Varying a minibinder against RPA-interacting protein A

A phenylalanine on a strand of RPA-interacting protein A, from Xenopus laevis, offers its ring to the binder beside a helix bearing both hydrophobic and acidic side chains. A 65-residue minibinder meets this site with two helices.

Target sequence: MEAERRHRALYKGTTPPWKETYRKRCVERLKRNRSKLLDKFRQVGERIHGGVGGSFLVQEVMEEEWKAMQSENGSFPSMWKKEAFSQALNIMRDPDELATLEEIKQELLLEEKAMIEEFENILQFEEQCLDSVVELSTGDQIVCPVCNRNYLTVTSCFIVCQCGVYINTQSQGMSIEKLHSLLESSLTSHGYHCTKLPVFSVATELGGAASLFMSCQECDAMVVIL

Starting binder: SSERVQPILLGIEFLLHPNGFTAYSLFRLERRAFEKLEKKVKDPEEFEMMRRMIHEGVMEIYRNQ

Folding the sequences together gives this model.
Amino acid sequence: MEAERRHRALYKGTTPPWKETYRKRCVERLKRNRSKLLDKFRQVGERIHGGVGGSFLVQEVMEEEWKAMQSENGSFPSMWKKEAFSQALNIMRDPDELATLEEIKQELLLEEKAMIEEFENILQFEEQCLDSVVELSTGDQIVCPVCNRNYLTVTSCFIVCQCGVYINTQSQGMSIEKLHSLLESSLTSHGYHCTKLPVFSVATELGGAASLFMSCQECDAMVVIL
Amino acid sequence: SSERVQPILLGIEFLLHPNGFTAYSLFRLERRAFEKLEKKVKDPEEFEMMRRMIHEGVMEIYRNQ
Repeated sequence: MEAERRHRALYKGTTPPWKETYRKRCVERLKRNRSKLLDKFRQVGERIHGGVGGSFLVQEVMEEEWKAMQSENGSFPSMWKKEAFSQALNIMRDPDELATLEEIKQELLLEEKAMIEEFENILQFEEQCLDSVVELSTGDQIVCPVCNRNYLTVTSCFIVCQCGVYINTQSQGMSIEKLHSLLESSLTSHGYHCTKLPVFSVATELGGAASLFMSCQECDAMVVIL
Repeated sequence: SSERVQPILLGIEFLLHPNGFTAYSLFRLERRAFEKLEKKVKDPEEFEMMRRMIHEGVMEIYRNQ
């Protein structure tokens, strides 16, 4: 009871709630450092130091933001204005303040873990795409149906041509065999109803996704190939 | 043989865009591509020729950042 009166008195001298401001700024700083976190994650995967611990940046983020708030005229408590984060933790006696800082740390660890789970998917996708493009150095080739002059680069992740064709195929799972089958079946189906050669083109939807179309001015057919 | 390495260079550029450029990320992708290529290309002289061509393209990507 006596120690609680002391902490309440200290609280009246500060702009509330500095802990919420600190929490929000820590989360923002962690998210702002996403690419740095990804690079650290890639380095761990290459060196077999994974499984050591739960954090790449959380301690650093908390320390950096503590220093930043110390240097500002604002809500930061005057008793902490000169103490480094680690030292403040060593001398902090209020169990409510310690519990709050631990809760902030746990929140940051959860945010970091969520980003790391996303990074695992990014790395897997990178490996799959690189496997695909390396395989193409010896594979069969398809002439671009849009320009009819250049070969397509066809992977599980994208289709491109020098003429400017670029289609993201991540969601569909593509191969040179699958694309050949799609093109052949579309031409065959059209030929059943029409003797005119259709035209292939690329169109971008409002959301930025590109699609390959087959169309014919004679029969007014329009087919989405992919 | 420059046509042979074009898919690899396009793949590296494709992977680089959505995750933000750093020199580390560019050259990491190059290294991963070389390791995979070495498994597919049995002739050491052919591998070294392709490796040099890819590296020249990667350096062009780097200089254009």

All structures and effects on binding are computed, not measured. Each design is compared with the template, the best binder so far. Substitutions are always in the binder, and the residues they contact are the target's.

The first design is L15E/R32H. In helix 1, L15 lies against target F125, E126, C129 and L130, while R32 in helix 2 pairs with E127. For binding to the target, the pair is predicted to be severely detrimental. No reliable binding position emerges. A carboxylate in a largely hydrophobic patch next to E126 is a plausible cause, though R32H may contribute.

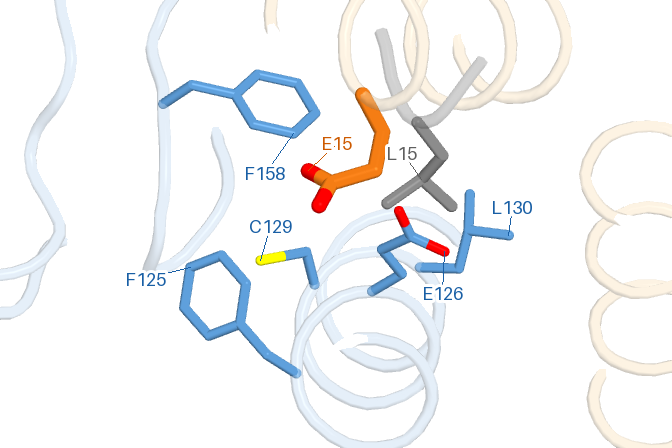
L15E near target F125, E126, C129 and L130, with the old side chain gray, the new one orange and target residues blue. Throughout, dashed lines are the polar contacts of just the one model drawn; some don't hold up in repeat predictions, and the text doesn't count them.

L15N/S25K replaces the same leucine along with S25, which grazes target D39 and R42. Predicted binding trails that of the template by far, again without a dependable placement. Both designs remove L15, suggesting that even an uncharged polar side chain cannot stand in for its hydrophobic surface.

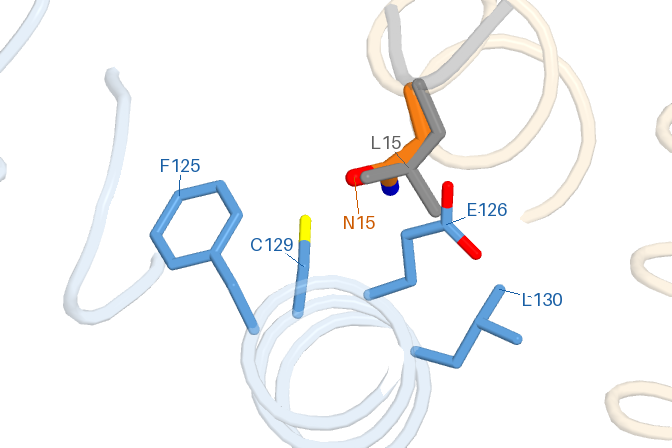
L15N beside target F125, E126, C129 and L130.

Next comes P7E/Y24N/R28Y. P7 rests on target L136 and T153, Y24 contacts D39, R42, Q43 and E46, and R28 forms salt bridges with E46 and E126 while lying close to R42. These substitutions make the modelled interaction stronger, and this design becomes the template. E7 keeps the proline's contacts, N24 hydrogen-bonds to D39, and Y28 lies against R42. Relief of repulsion between two arginines may explain the gain, although no substitution is tested alone.

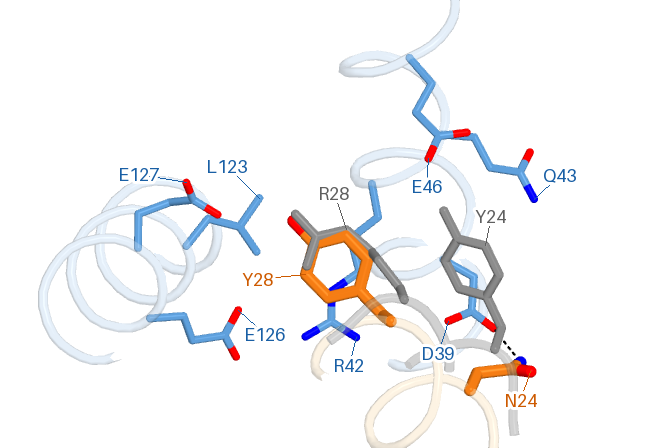
R28Y and Y24N with target D39, R42, E46 and E126.

In G11F/S25D/L29Y, the outgoing G11 sits just within reach of target F158, S25 hydrogen-bonds to R42, and L29 touches E126. With these changes, the binder may well bind much less avidly, according to the prediction. F11 reaches V133 and several strand residues, Y29 hydrogen-bonds to E126, and D25 pairs with R42 but approaches the acidic D39. The binder shifts, perhaps because the ring needs more room than the glycine's place affords.

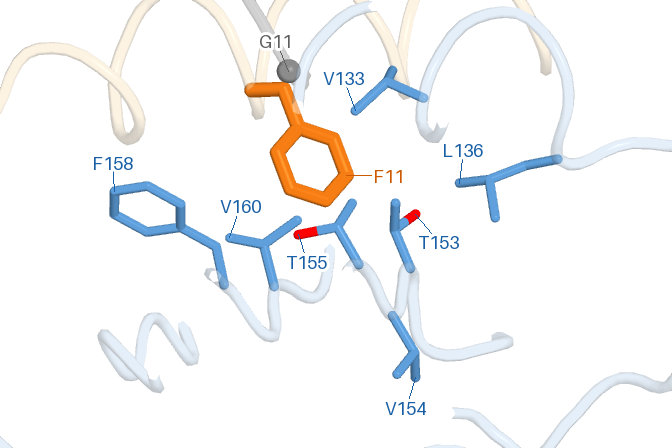
G11F among target V133, T153, T155, F158 and V160.

L10Y/N24R/S25Y alters a contact with target V160 and hydrogen bonds to D39 and R42, respectively. In the calculation it appears to compromise binding. Y10 touches F158 and V160, R24 pairs with D39, and Y25 hydrogen-bonds to E126. These contacts look reasonable and do not explain the decline, though binder L29 does lose touch with E126.

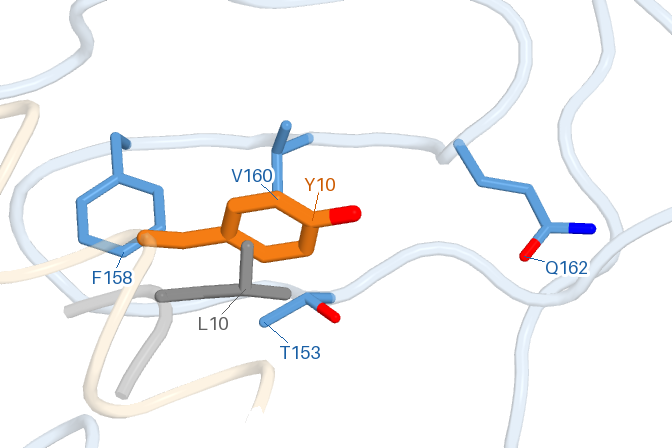
L10Y near target F158 and V160.

R4K changes a single helix 1 residue, an arginine that hydrogen-bonds to the backbone of target V134 and L136. Computed binding strength seems higher than for the template, so K4 is carried forward. The lysine bonds to the backbone of V133 and L136. Its compact charged tip may better fit the carbonyls exposed where the target helix ends.

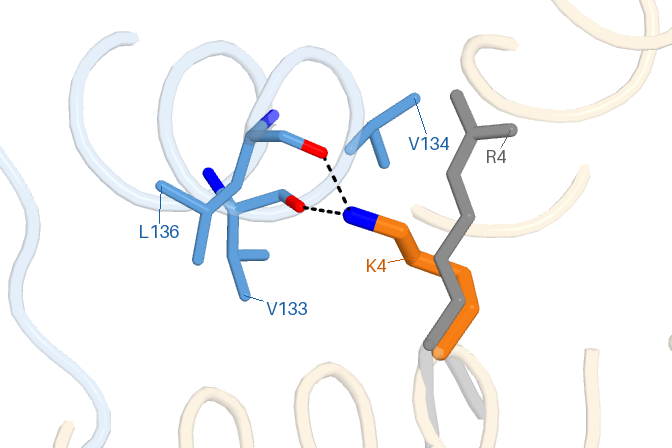
R4K beside target V133, V134 and L136.

E7P/S25L/R32K replaces residues touching target T153, R42 and E127, respectively. For binding, the combination is expected to be detrimental. P7 contacts L136 and T153, L25 hardly reaches the target, and K32 pairs with E46 and E127. Binder K4 loses its bonds to the V133 and L136 backbone, an indirect cost that could account for the result.

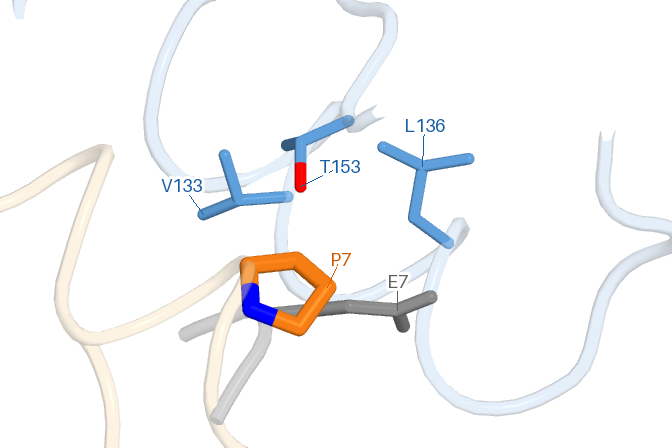
E7P with target V133, L136 and T153.

G11I/S25L revisits the glycine near target F158 and the serine bonded to R42. Modelled binding falls behind that of the template. I11 meets C129, V133 and F158, and L25 rests on R42, but binder E7, I8 and F14 each lose a contact. As with G11F, added bulk may disturb the seating of helix 1, though neither design isolates position 11.

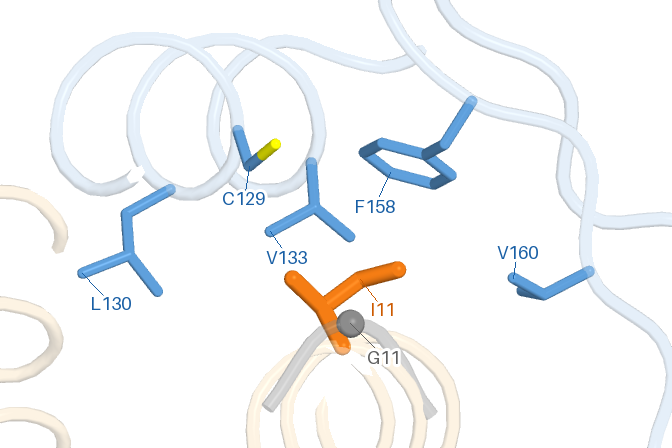
G11I among target C129, V133 and F158.

In F14L/Y28E, both outgoing residues are aromatic: F14 contacts target F125, F158, V160, Y166, I167 and N168, and Y28 lies on R42. Relative to the template, the pair makes the predicted interaction weaker. L14 retains only F158 and Y166, E28 finds no lasting partner, and the binder moves. Losing either ring's broad surface could be responsible.

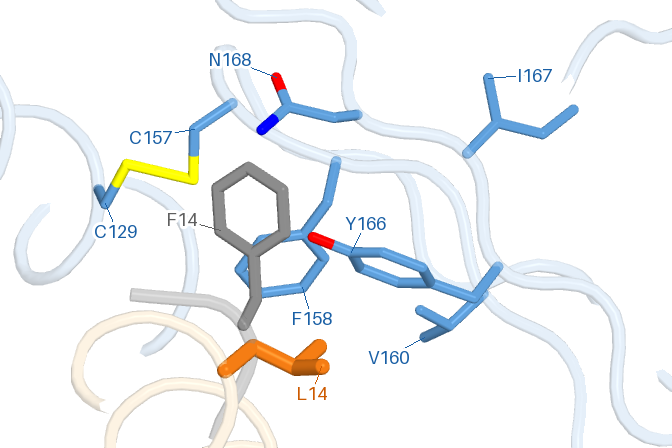
F14L with target F158, V160, Y166, I167 and N168.

E7Q/S25L/K40H changes the residues at target T153 and R42, plus a helix 2 lysine that touches V134 and pairs with E135. The prediction is that this binder may well bind more avidly, and it becomes the template. Q7 stays on T153, L25 skims R42 and E126, and both H40 and K4 gain hydrogen bonds to the V134 backbone. Those bonds, or removing a negative charge near an acidic target, might help. S25L also appears in two unfavorable designs, so its own contribution is unclear.

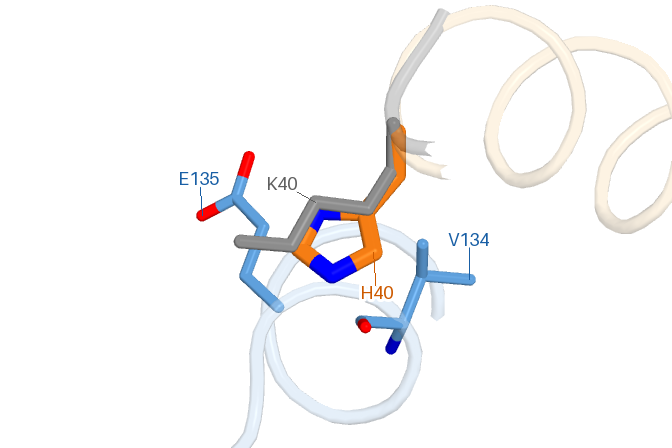
K40H beside target V134 and E135.

E3K/P18Q acts on both ends of helix 1, where E3 hydrogen-bonds to target Q141 and P18 has no consistent contact. It appears to boost computed binding slightly, and both substitutions are kept. K3 still bonds to Q141, Q18 bonds to N168, and neighboring binder N19 gains a bond to E126. The extra polar contacts may supply the small advantage.

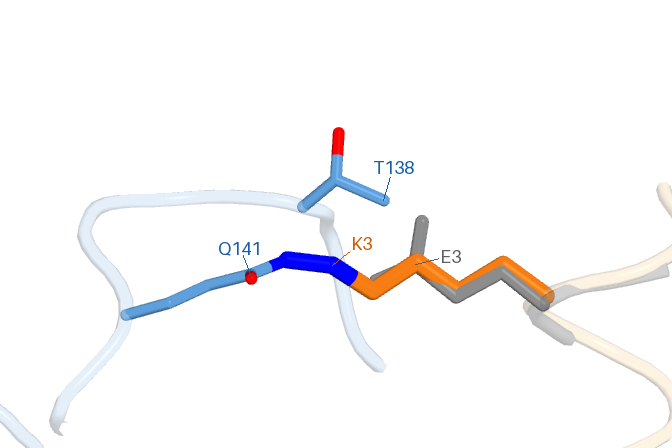
E3K near target T138 and Q141.

K4V removes the lysine now bonded to the backbone of target V133, V134 and L136. Predicted binding strength is probably lower than for the template. V4 makes no persistent contact, as might be expected of a short side chain that cannot donate hydrogen bonds.

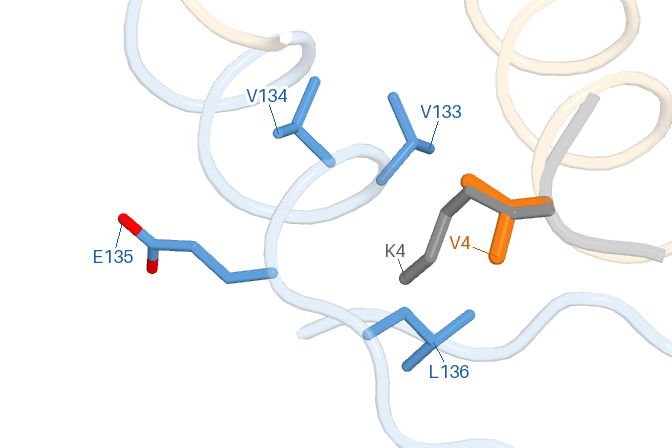
K4V with target V133, V134 and L136.

K4H/H17Y/L37W replaces that lysine again, together with H17 on target Y166 and L37 at the fringe of V134. For binding, the set is modelled as detrimental. Y17 stays on Y166 and W37 rests on V134, but H4 only brushes L136 and T138. Loss of the backbone hydrogen bonds is a likely reason, consistent with K4V.

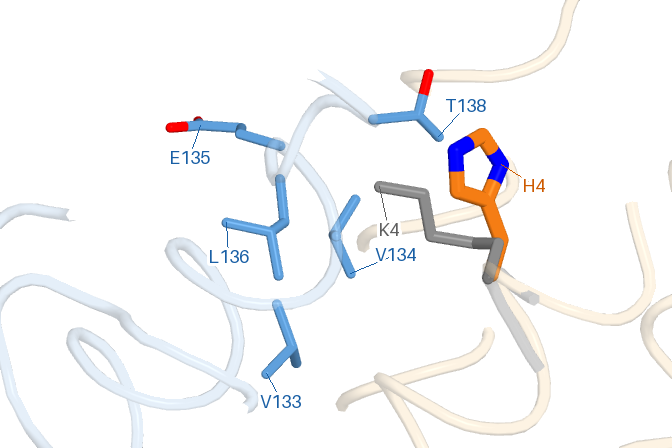
K4H near target V133, V134, L136 and T138.

In K3E/L25K/H40R, the old residues contact target Q141, R42 and V134, respectively. Predicted binding resembles that of the template, which is retained. E3 keeps the Q141 bond, R40 touches V134 and E135, and K25 sits beside the like-charged R42. New contacts from binder T22 and N24 to D39 may offset any repulsion. This tolerance of K25 also points to L15N as the main liability in L15N/S25K.

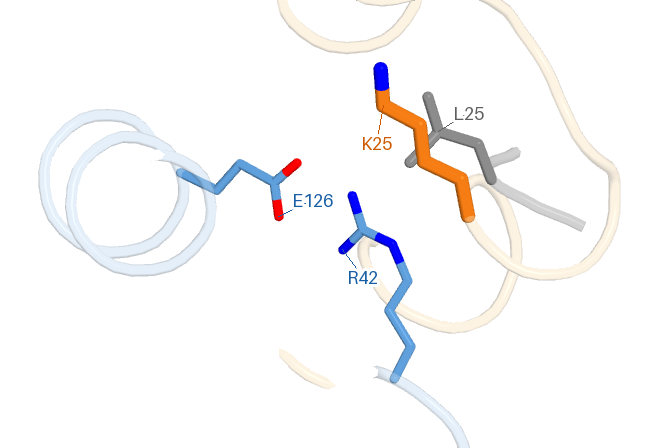
L25K with target R42 and E126.

H40K alone restores lysine where histidine rests on target V134. It makes the computed interaction neither stronger nor weaker, and H40 stays. K40 regains its salt bridge with E135, perhaps worth little in competition with water. The earlier gain from E7Q/S25L/K40H therefore probably owes little to the histidine.

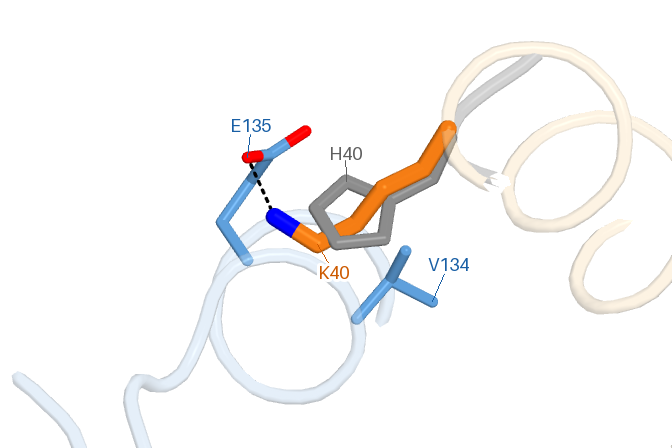
H40K beside target V134 and E135.

Q6S/N19I replaces two amides that hydrogen-bond to target Q162 and E126. The binder is expected to bind much as before, so the template is unchanged. S6 loses contact, I19 lies against E126, and binder K3 gains a salt bridge with D140. The original bonds may be dispensable, or the new contacts may compensate.

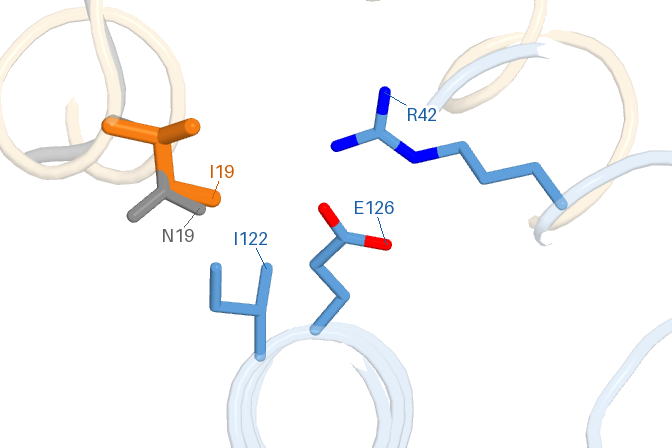
N19I near target R42, I122 and E126.

K3T/R32D changes the lysine bonded to target Q141 and the arginine paired with E127. In the calculation it appears to be neutral and is not adopted. T3 has no stable partner, while D32 touches L130 and sits near the like-charged E127. Tolerance of this charge reversal suggests that the salt bridge matters little, and that L15E drove the loss in L15E/R32H.

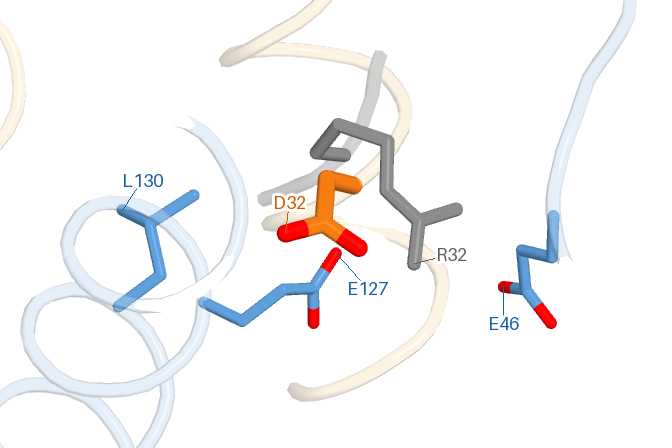
R32D with target E46, E127 and L130.

The best design overall is the template established by E3K/P18Q. It differs from the start by E3K/R4K/P7Q/P18Q/Y24N/S25L/R28Y/K40H, has a confidently modelled interface, and is predicted to bind far better.

Final binder: SSKKVQQILLGIEFLLHQNGFTANLLFYLERRAFEKLEKHVKDPEEFEMMRRMIHEGVMEIYRNQ

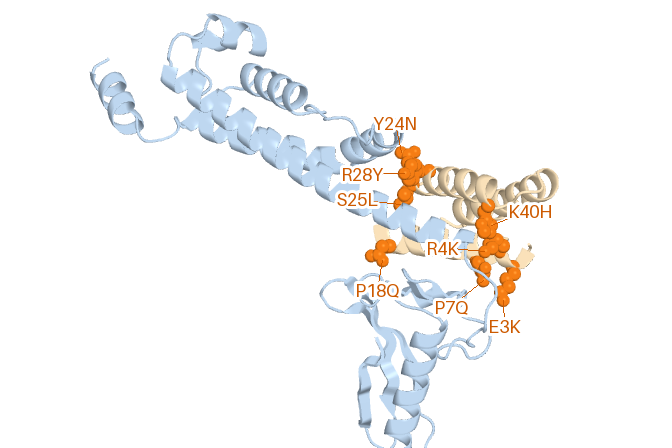
The final complex, with the target pale blue, the binder pale orange and side chains that differ from the start as orange spheres.

The predictions favor a hydrophobic center on binder helix 1: leucine at 15 against target F125, C129 and L130, and phenylalanine at 14 across F158, V160 and Y166. Both preferences are inferred from combined substitutions. The most direct evidence supports lysine at 4, donating hydrogen bonds to the target backbone at V133, V134 and L136. On helix 2, the favored combination places a small polar residue at 24 by target D39 and an uncharged aromatic at 28 on R42. Glutamines at 7 and 18 accompany further predicted gains. Binder K36 pairs with target E127 and D131, but is never varied.

The predictions disfavor polar residues at 15 and, less certainly, bulk at 11, loss of the rings at 14 and 28, and side chains at 4 that cannot reach the target backbone. Binder positions 3, 6, 19, 32 and 40 appear more forgiving, and an extra contact or salt bridge does not by itself mean stronger predicted binding.